An arginine stands out on this helical surface, with lysines and a second arginine for company and a few aromatic side chains nearby. It belongs to our target, a bacterial nucleotide modification associated domain-containing protein, and our binder was an antibody Fv.

Here is the target sequence: MTFEMVLKQMQAVHEAKNADYGNSFELAADLLGRPVVEVLLSRMIDKVSRAANLVRSGQAAVADESLADTLLDLANYSVLAMLALRDRGAVEYSR

And here is the starting design: VH: EVQLVESGGGLIQPGGSLRLSCVVSGFTISKYAMSWIRQAPGKGLEWVSVIRKSGITYYADSVKGRFTISRDSSQNTLYLQMNSLRAEDTAVYYCARLLKSEGAWGQGTLVTVSS VL: DIQMTQSPSPLSASVGDRVTITCQASQDINGELNWYQQKPGKAPKLLIHDKVLLAAGVPSRFSGSGSGTDFTFTISSLQPEDIATYYCQQDNSYPYTFGGGTKVEIK

Backbone model:
């Protein structure tokens, strides 16, 4: 498993969940009266919690498959959060 | 074009057996988790079983030990072997790929268990 | 197993009304919640997944929210074509489970 192979998996998951990511989070942010980045971070917290629970369960190959799916979701949410920051006068990597 | 077509439903007496088939086109079933979901007439949806990409299977408690999910990758077909059928197994059975926006469902096949 | 308790059922509303359906999980599901629409004689159609994400082609009048064990599905302005039964479903852990359904009717 290479870094590039993981990026291809992230893209595949993004396409399966499609371009509606941005529209869906914008709608949720409008309904809640909160910034899009905050809505994305809330879902990322849920994904971290799920990942922690899966690791704690000490499960075999099934837990590993579910953990990989959860981590791919988390990674894609991070990318969406970066895009949301860029749209607000986004910043370059500071280090 | 993605299509899932279930078959094998029908009328059977309690204690009998049936095998449902779901012929899939538009994607390779062995690359995805594939599920059976059922719906008793006038009732809600009940998830029945999944076969994961790895081949690992899971079942609802109501069917565990009586139903077996399997697949034939060469024919791109999903199966549900149903043994020791009961009246409460009467339902429309759906074959599905539960893959979010890229998910797909068949039209369903009716299984009636009645004496 | 995780029980999904859905309310109200049934629900009558007028065209243009805001419709709200709630779903309660018997334990935390980490936001792994989907909403399906089913019309008579048809297979279910996914409307919302991952608690908040609209499926492809789903109108923006549909939305989902919630946290912990309590989740909400909203139709902001009910349309005649929204007459259907709506189901919540968790995919946090096997066995996956559905709520009992909410039949939405126009009065």
């Amino acid at each position: 498993m290479t870094f590039e192979m993981v990026l291809k998996q992230m893209q595949a998951v993004h396409e399966a969940k499609n371009a509606d990511y941005g529209n869906s989070f914008e709608l949720a942010a409008d309904l809640l009266g909160r910034p899009v980045v905050e809505v994305l971070l809330s879902r990322m917290i849920d994904k971290v919690s799920r990942a922690a629970n899966l690791v704690r369960s000490g499960q075999a190959a099934v837990a590993d498959e579910s953990l990989a799916d959860t981590l791919l979701d988390l990674a894609n949410y991070s990318v969406l959060a970066m895009l949301a920051l860029r749209d607000r006068g986004a910043v370059e990597y500071s280090r | 074009e993605v299509q899932l077509v279930e078959s094998g439903g029908g009328l059977i007496q309690p204690g009998g057996s049936l095998r449902l088939s779901c012929v899939v086109s538009g994607f390779t079933i062995s690359k995805y988790a594939m599920s059976w979901i059922r719906q008793a007439p006038g009732k809600g949806l009940e998830w029945v079983s999944v076969i994961r990409k790895s081949g690992i299977t899971y079942y609802a408690d109501s069917v565990k030990g009586r139903f077996t999910i399997s697949r034939d990758s060469s024919q791109n077909t999903l199966y549900l072997q149903m043994n020791s059928l009961r009246a409460e197994d009467t339902a429309v059975y759906y074959c599905a790929r539960l893959l979010k926006s890229e998910g797909a469902w068949g039209q369903g096949t009716l299984v009636t268990v009645s004496s | 197993d995780i029980q999904m308790t859905q309310s109200p059922s049934p629900l009558s509303a007028s065209v243009g009304d805001r419709v709200t359906i709630t779903c309660q999980a018997s334990q935390d599901i980490n936001g792994e919640l989907n909403w399906y629409q089913q019309k008579p004689g048809k297979a279910p159609k996914l409307l919302i997944h991952d608690k908040v994400l609209l499926a492809a082609g789903v109108p923006s009048r549909f939305s989902g929210s919630g946290s912990g064990t309590d989740f909400t599905f909203t139709i902001s302005s009910l349309q005649p074509e929204d007459i259907a039964t709506y189901y919540c479903q968790q995919d946090n852990s096997y066995p996956y489970t559905f709520g009992g359904g909410t039949k939405v009717e126009i009065k």

I'll call the binder's heavy and light chains HC and LC, each numbered sequentially; residues without either label are the target's. All structures and outcomes were computed, so they reflect predicted interface quality, with no experiment behind them.

That arginine was R43. At the start, it and K47 paired with LC E32 and LC D50, while HC R52 paired with E65. Each step was made on the current lead, initially this design, and compared with it.

We began with LC G31H + LC L53M. The glycine, in CDR-L1, hydrogen-bonded to R43 through its backbone, and the leucine, in CDR-L2, lay against Y21 and F25. The pair was predicted to be severely harmful, and no reliable binding mode emerged. A histidine may have crowded R43, though the two changes could not be separated.

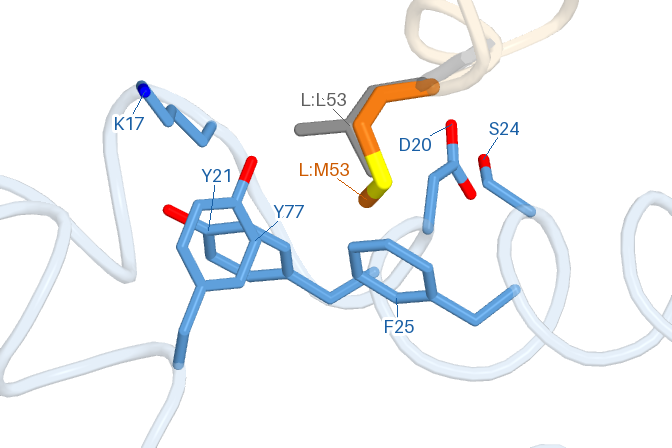
LC L53M near Y21 and F25, overlaid on the earlier pose, with the old side chain gray, the new one orange and target residues blue. Throughout, dashed lines are the polar contacts of just the one model drawn; the text follows the consensus of the predictions, so the two can differ.

Step two, LC G31F + LC N92W, replaced the same glycine along with a CDR-L3 asparagine whose backbone and side chain both hydrogen-bonded to R50. This was predicted to be highly deleterious, leaving the antibody's placement uncertain. Either ring might have been too bulky, and tryptophan could not reproduce the amide's bonding.

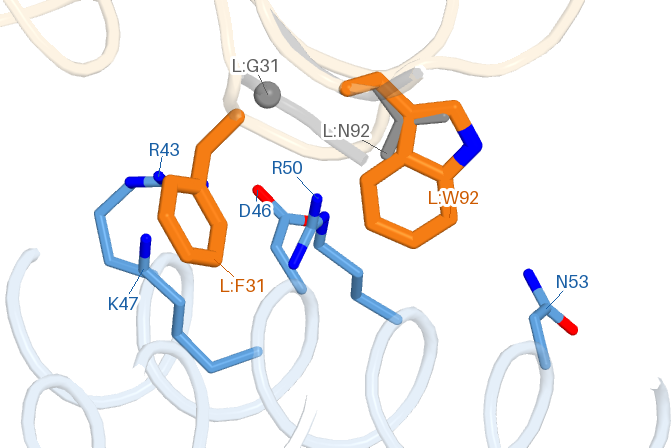
LC G31F + LC N92W overlaid on the earlier pose, with R43, K47 and R50.

Next came LC D50N + LC L53M. The leucine touched Y21 and F25, while the CDR-L2 aspartate formed salt bridges with K17, R43 and K47 and a hydrogen bond with Y77. The prediction was of great harm, with no dependable complex. Asparagine has aspartate's shape without its charge, so lost salt bridges were a plausible cause, although the methionine may have contributed.

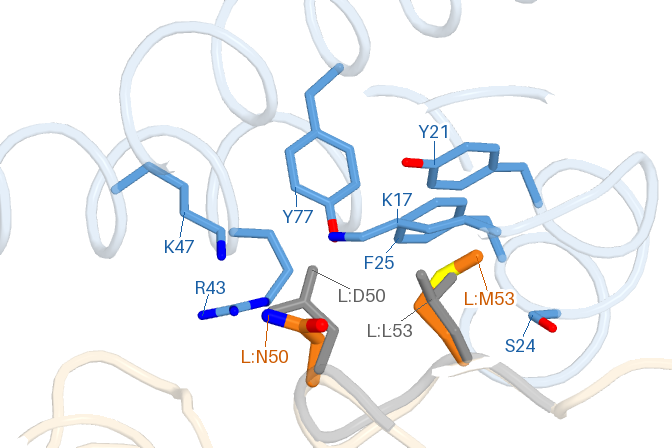
LC D50N + LC L53M overlaid on the earlier pose, with F25, R43, K47 and Y77.

In CDR-H3, HC E102Y replaced a glutamate resting on A16. It was predicted to be neutral, and the current lead stayed. The tyrosine packed against E15 and A16 and hydrogen-bonded to the E15 backbone; elsewhere, LC S63 met L31, among other additions. The extra contacts did not explain the flat result.

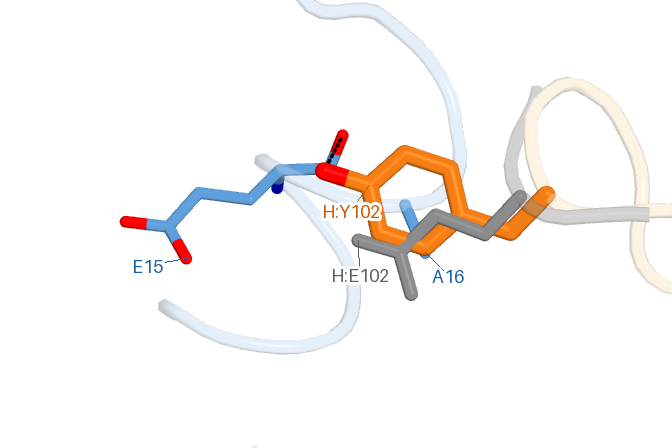
HC E102Y beside E15 and A16.

Step five combined LC G31D + LC D50I, changing the glycine bonded to R43 and the aspartate among the positive charges. Together they were predicted to be very harmful, and the model found no convincing docking. An acid at LC position 31 apparently could not make up for the one removed, and may itself have lacked room.

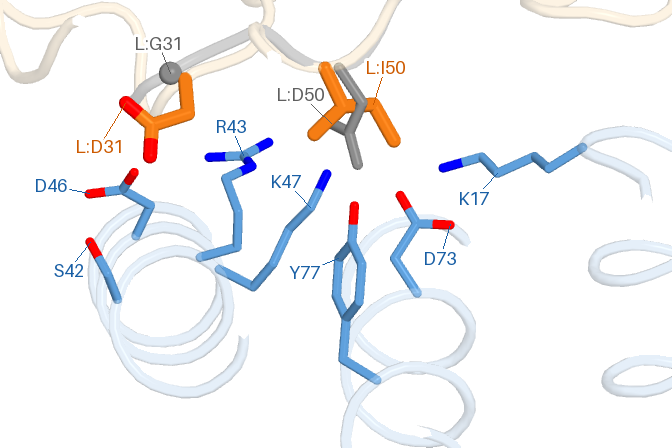
LC G31D + LC D50I overlaid on the earlier pose, with R43, D46 and K47.

Then LC D50S changed that aspartate, the partner of K17, R43, K47 and Y77, on its own. Serine was predicted to be strongly deleterious, again without a trustworthy pose. Here the effect belonged to one position, and it suggested that a short, neutral hydroxyl cannot do a carboxylate's job among these basic residues.

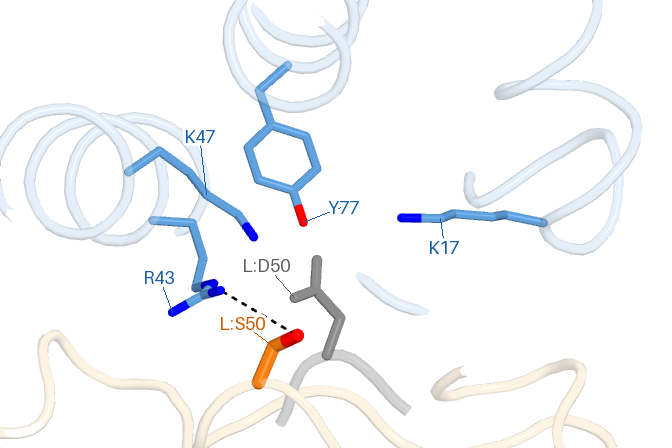
LC D50S with K17, R43, K47 and Y77.

With HC K100G we returned to CDR-H3, where the lysine only grazed K17. This change was predicted to be helpful and gave us a new current lead. The glycine made no lasting target contact, but HC R52 gained a salt bridge to D69. Removing a positive charge near K17, or loosening the loop, may have let the antibody settle more comfortably.

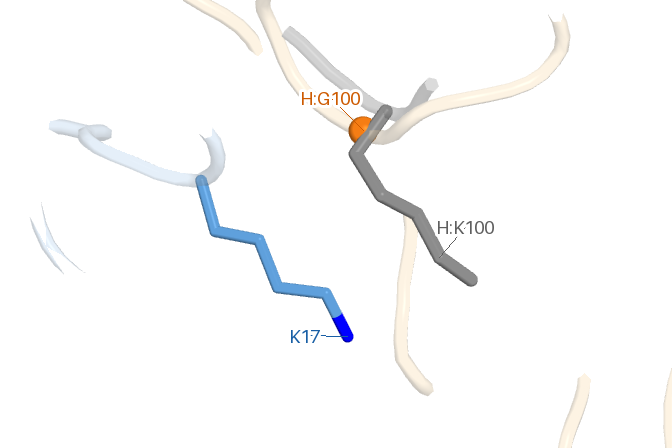
HC K100G near K17.

On that background, HC S54D altered a CDR-H2 serine that was just brushing E65. The aspartate was predicted to be harmful and was dropped. It found no stable partner, and the bridge from HC R52 to D69 disappeared. Adding an acid near E65 and D69 probably introduced repulsion.

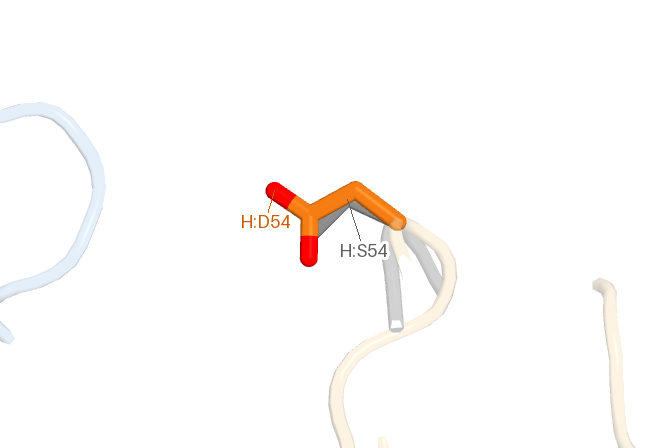
HC S54D, with the old binder overlaid on the new pose and no target residue near enough to draw.

Step nine was HC L99D + LC K51H. The CDR-H3 leucine packed against A16 and K17, and the CDR-L2 lysine, though near the like charge of R43, paired with D46. This combination was predicted to be severely deleterious, and no credible complex formed. Losing the nonpolar packing, the salt bridge or both could have been responsible.

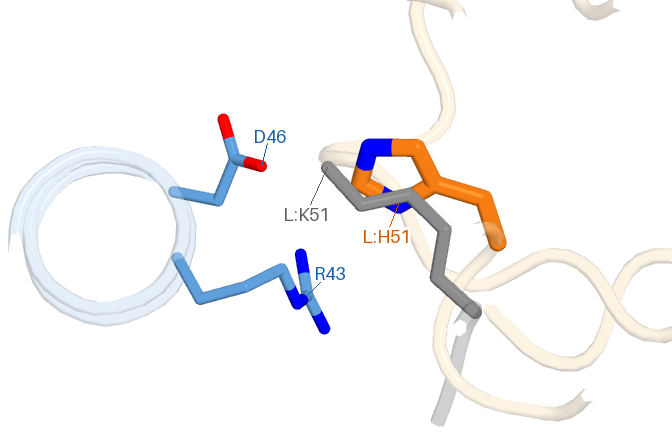
LC K51H with R43 and D46.

LC D50F put a ring in place of the aspartate, which in the current lead bridged R43 and K47 and both bonded to and leaned on Y77. Great harm was predicted, and the pose was unresolved. Small or large, polar or greasy, every replacement tried here lacked the negative charge, which was the simplest explanation for them all.

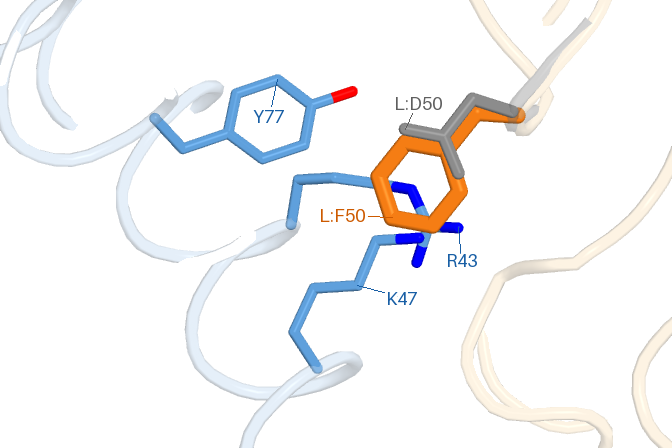
LC D50F overlaid on the earlier pose, with R43, K47 and Y77.

Back in CDR-H2, we had HC S54F + HC Y58R. The serine lightly touched E65, and the tyrosine had no consistent contact at this stage. The two were predicted to be deleterious, so neither was kept. The arginine packed on V62 and HC I56 reached E65, which the phenylalanine merely skimmed. These contacts offered no clear reason for the decline.

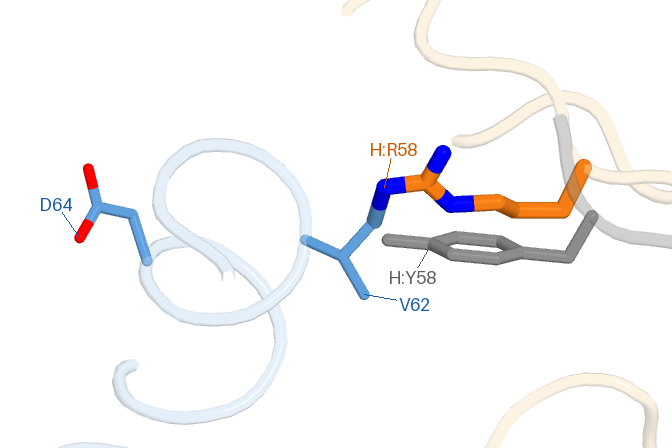
HC Y58R with V62 and D64.

HC E102P + LC D91T replaced the glutamate against A16 and a CDR-L3 aspartate at the fringe of R50. They were predicted to be highly harmful, with no well-defined binding mode. Since tyrosine had been tolerated at HC position 102, the glutamate itself seemed dispensable. Proline may have distorted the loop, or the LC aspartate mattered more than its faint contact implied.

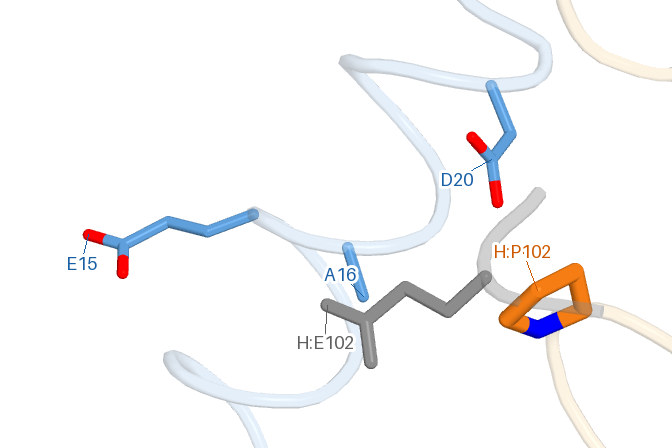
HC E102P with E15, A16 and D20.

Step thirteen brought HC S101I + LC N30Y. The CDR-H3 serine grazed A16, K17 and N18; the CDR-L1 asparagine bonded to S49, packed on R50 and reached R43 through its backbone. This pair was predicted to be beneficial, and both were carried forward. The tyrosine kept the backbone bond and spread across S49, R50 and N53, while the isoleucine only brushed A16 and N18. Broader packing by the ring was a likely reason, though neither change was tested alone.

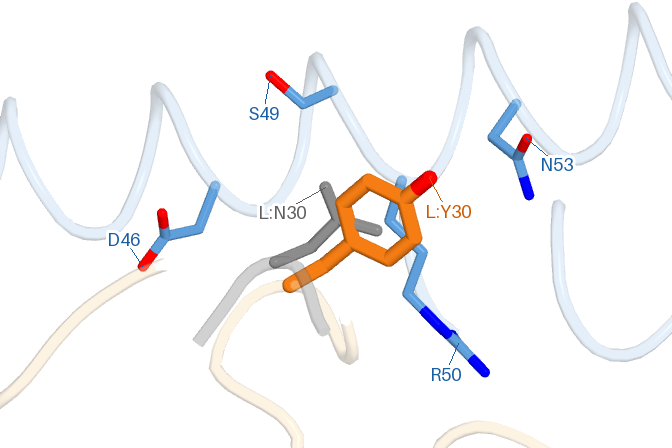
LC N30Y with S49, R50 and N53.

LC Y30F + LC E32R then changed that tyrosine, lying on S49, R50 and N53, and the nearby glutamate that bridged R43 and K47. The result was predicted to be very deleterious. Phenylalanine retained the tyrosine's contacts, but the arginine lost both bridges and faced the positive charges of K47 and R50. Contacts with A19, D20 and V62 also vanished elsewhere. The charge reversal was the more probable culprit.

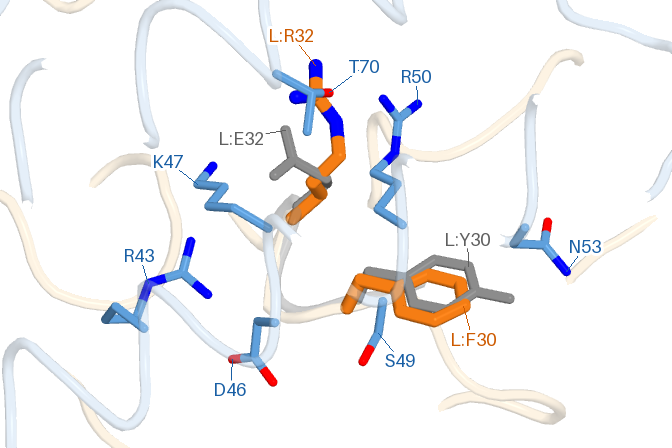
LC Y30F + LC E32R with R43, K47, R50 and N53.

In HC I56S + LC V52F, the CDR-H2 isoleucine had been barely reaching A61 and E65, and the CDR-L2 valine had packed on F25 only. These changes were predicted to be helpful and entered the current lead. The phenylalanine contacted F25, A28, V39, R43 and Y77, whereas the serine just grazed E65. Elsewhere, LC Y94 gained V62 and LC D50 lost its bridge to K17, among other shifts. The ring probably filled a largely nonpolar hollow, although the serine's share was unknown.

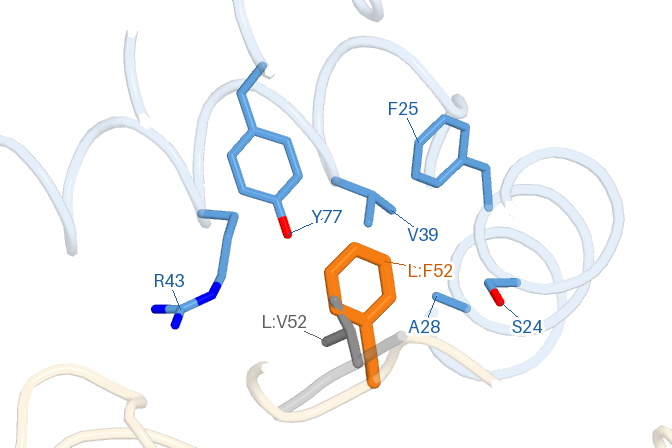
LC V52F with F25, A28, V39, R43 and Y77.

That was the best design overall, carrying HC I56S + HC K100G + HC S101I + LC N30Y + LC V52F. Its interface was confidently modelled and predicted to be far better than the starting one.

Here is its sequence: VH: EVQLVESGGGLIQPGGSLRLSCVVSGFTISKYAMSWIRQAPGKGLEWVSVIRKSGSTYYADSVKGRFTISRDSSQNTLYLQMNSLRAEDTAVYYCARLLGIEGAWGQGTLVTVSS VL: DIQMTQSPSPLSASVGDRVTITCQASQDIYGELNWYQQKPGKAPKLLIHDKFLLAAGVPSRFSGSGSGTDFTFTISSLQPEDIATYYCQQDNSYPYTFGGGTKVEIK

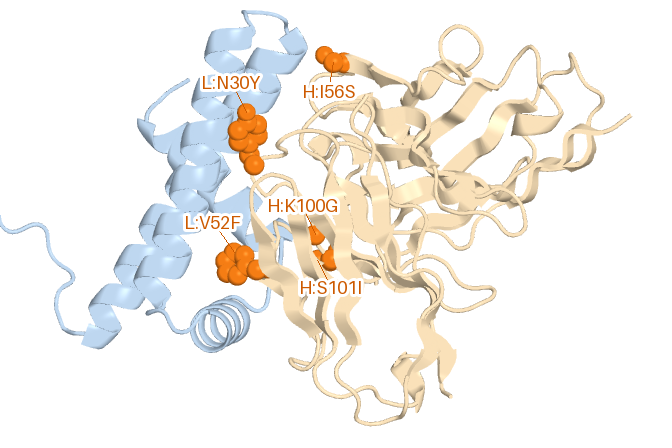
The final complex, with the target pale blue, the binder pale orange and side chains that differ from the start as orange spheres.

So what did this target want? Above all, the predictions favored negative charge facing R43 and K47, from LC D50 and, on less direct evidence, LC E32. They favored aromatic rings around that core, at LC position 52 against F25 and Y77 and at LC position 30 along S49, R50 and N53, though each arrived with a second change.

The preferred design also kept LC G31 against R43, LC K51 paired with D46, LC N92 bonded to R50, and leucines packing at LC position 53 and HC position 99. These were only changed in pairs, so their individual importance remained uncertain. On the acidic flank, it used HC R52 to engage E65 and D69, with serine at HC position 54, while glycine was favored over lysine at HC position 100.

The predictions argued against neutralizing or reversing the two central acids, adding an acid beside E65 and, more tentatively, giving LC position 31 a side chain or putting proline at HC position 102. They favored matching the charges first, then extending the packing around them.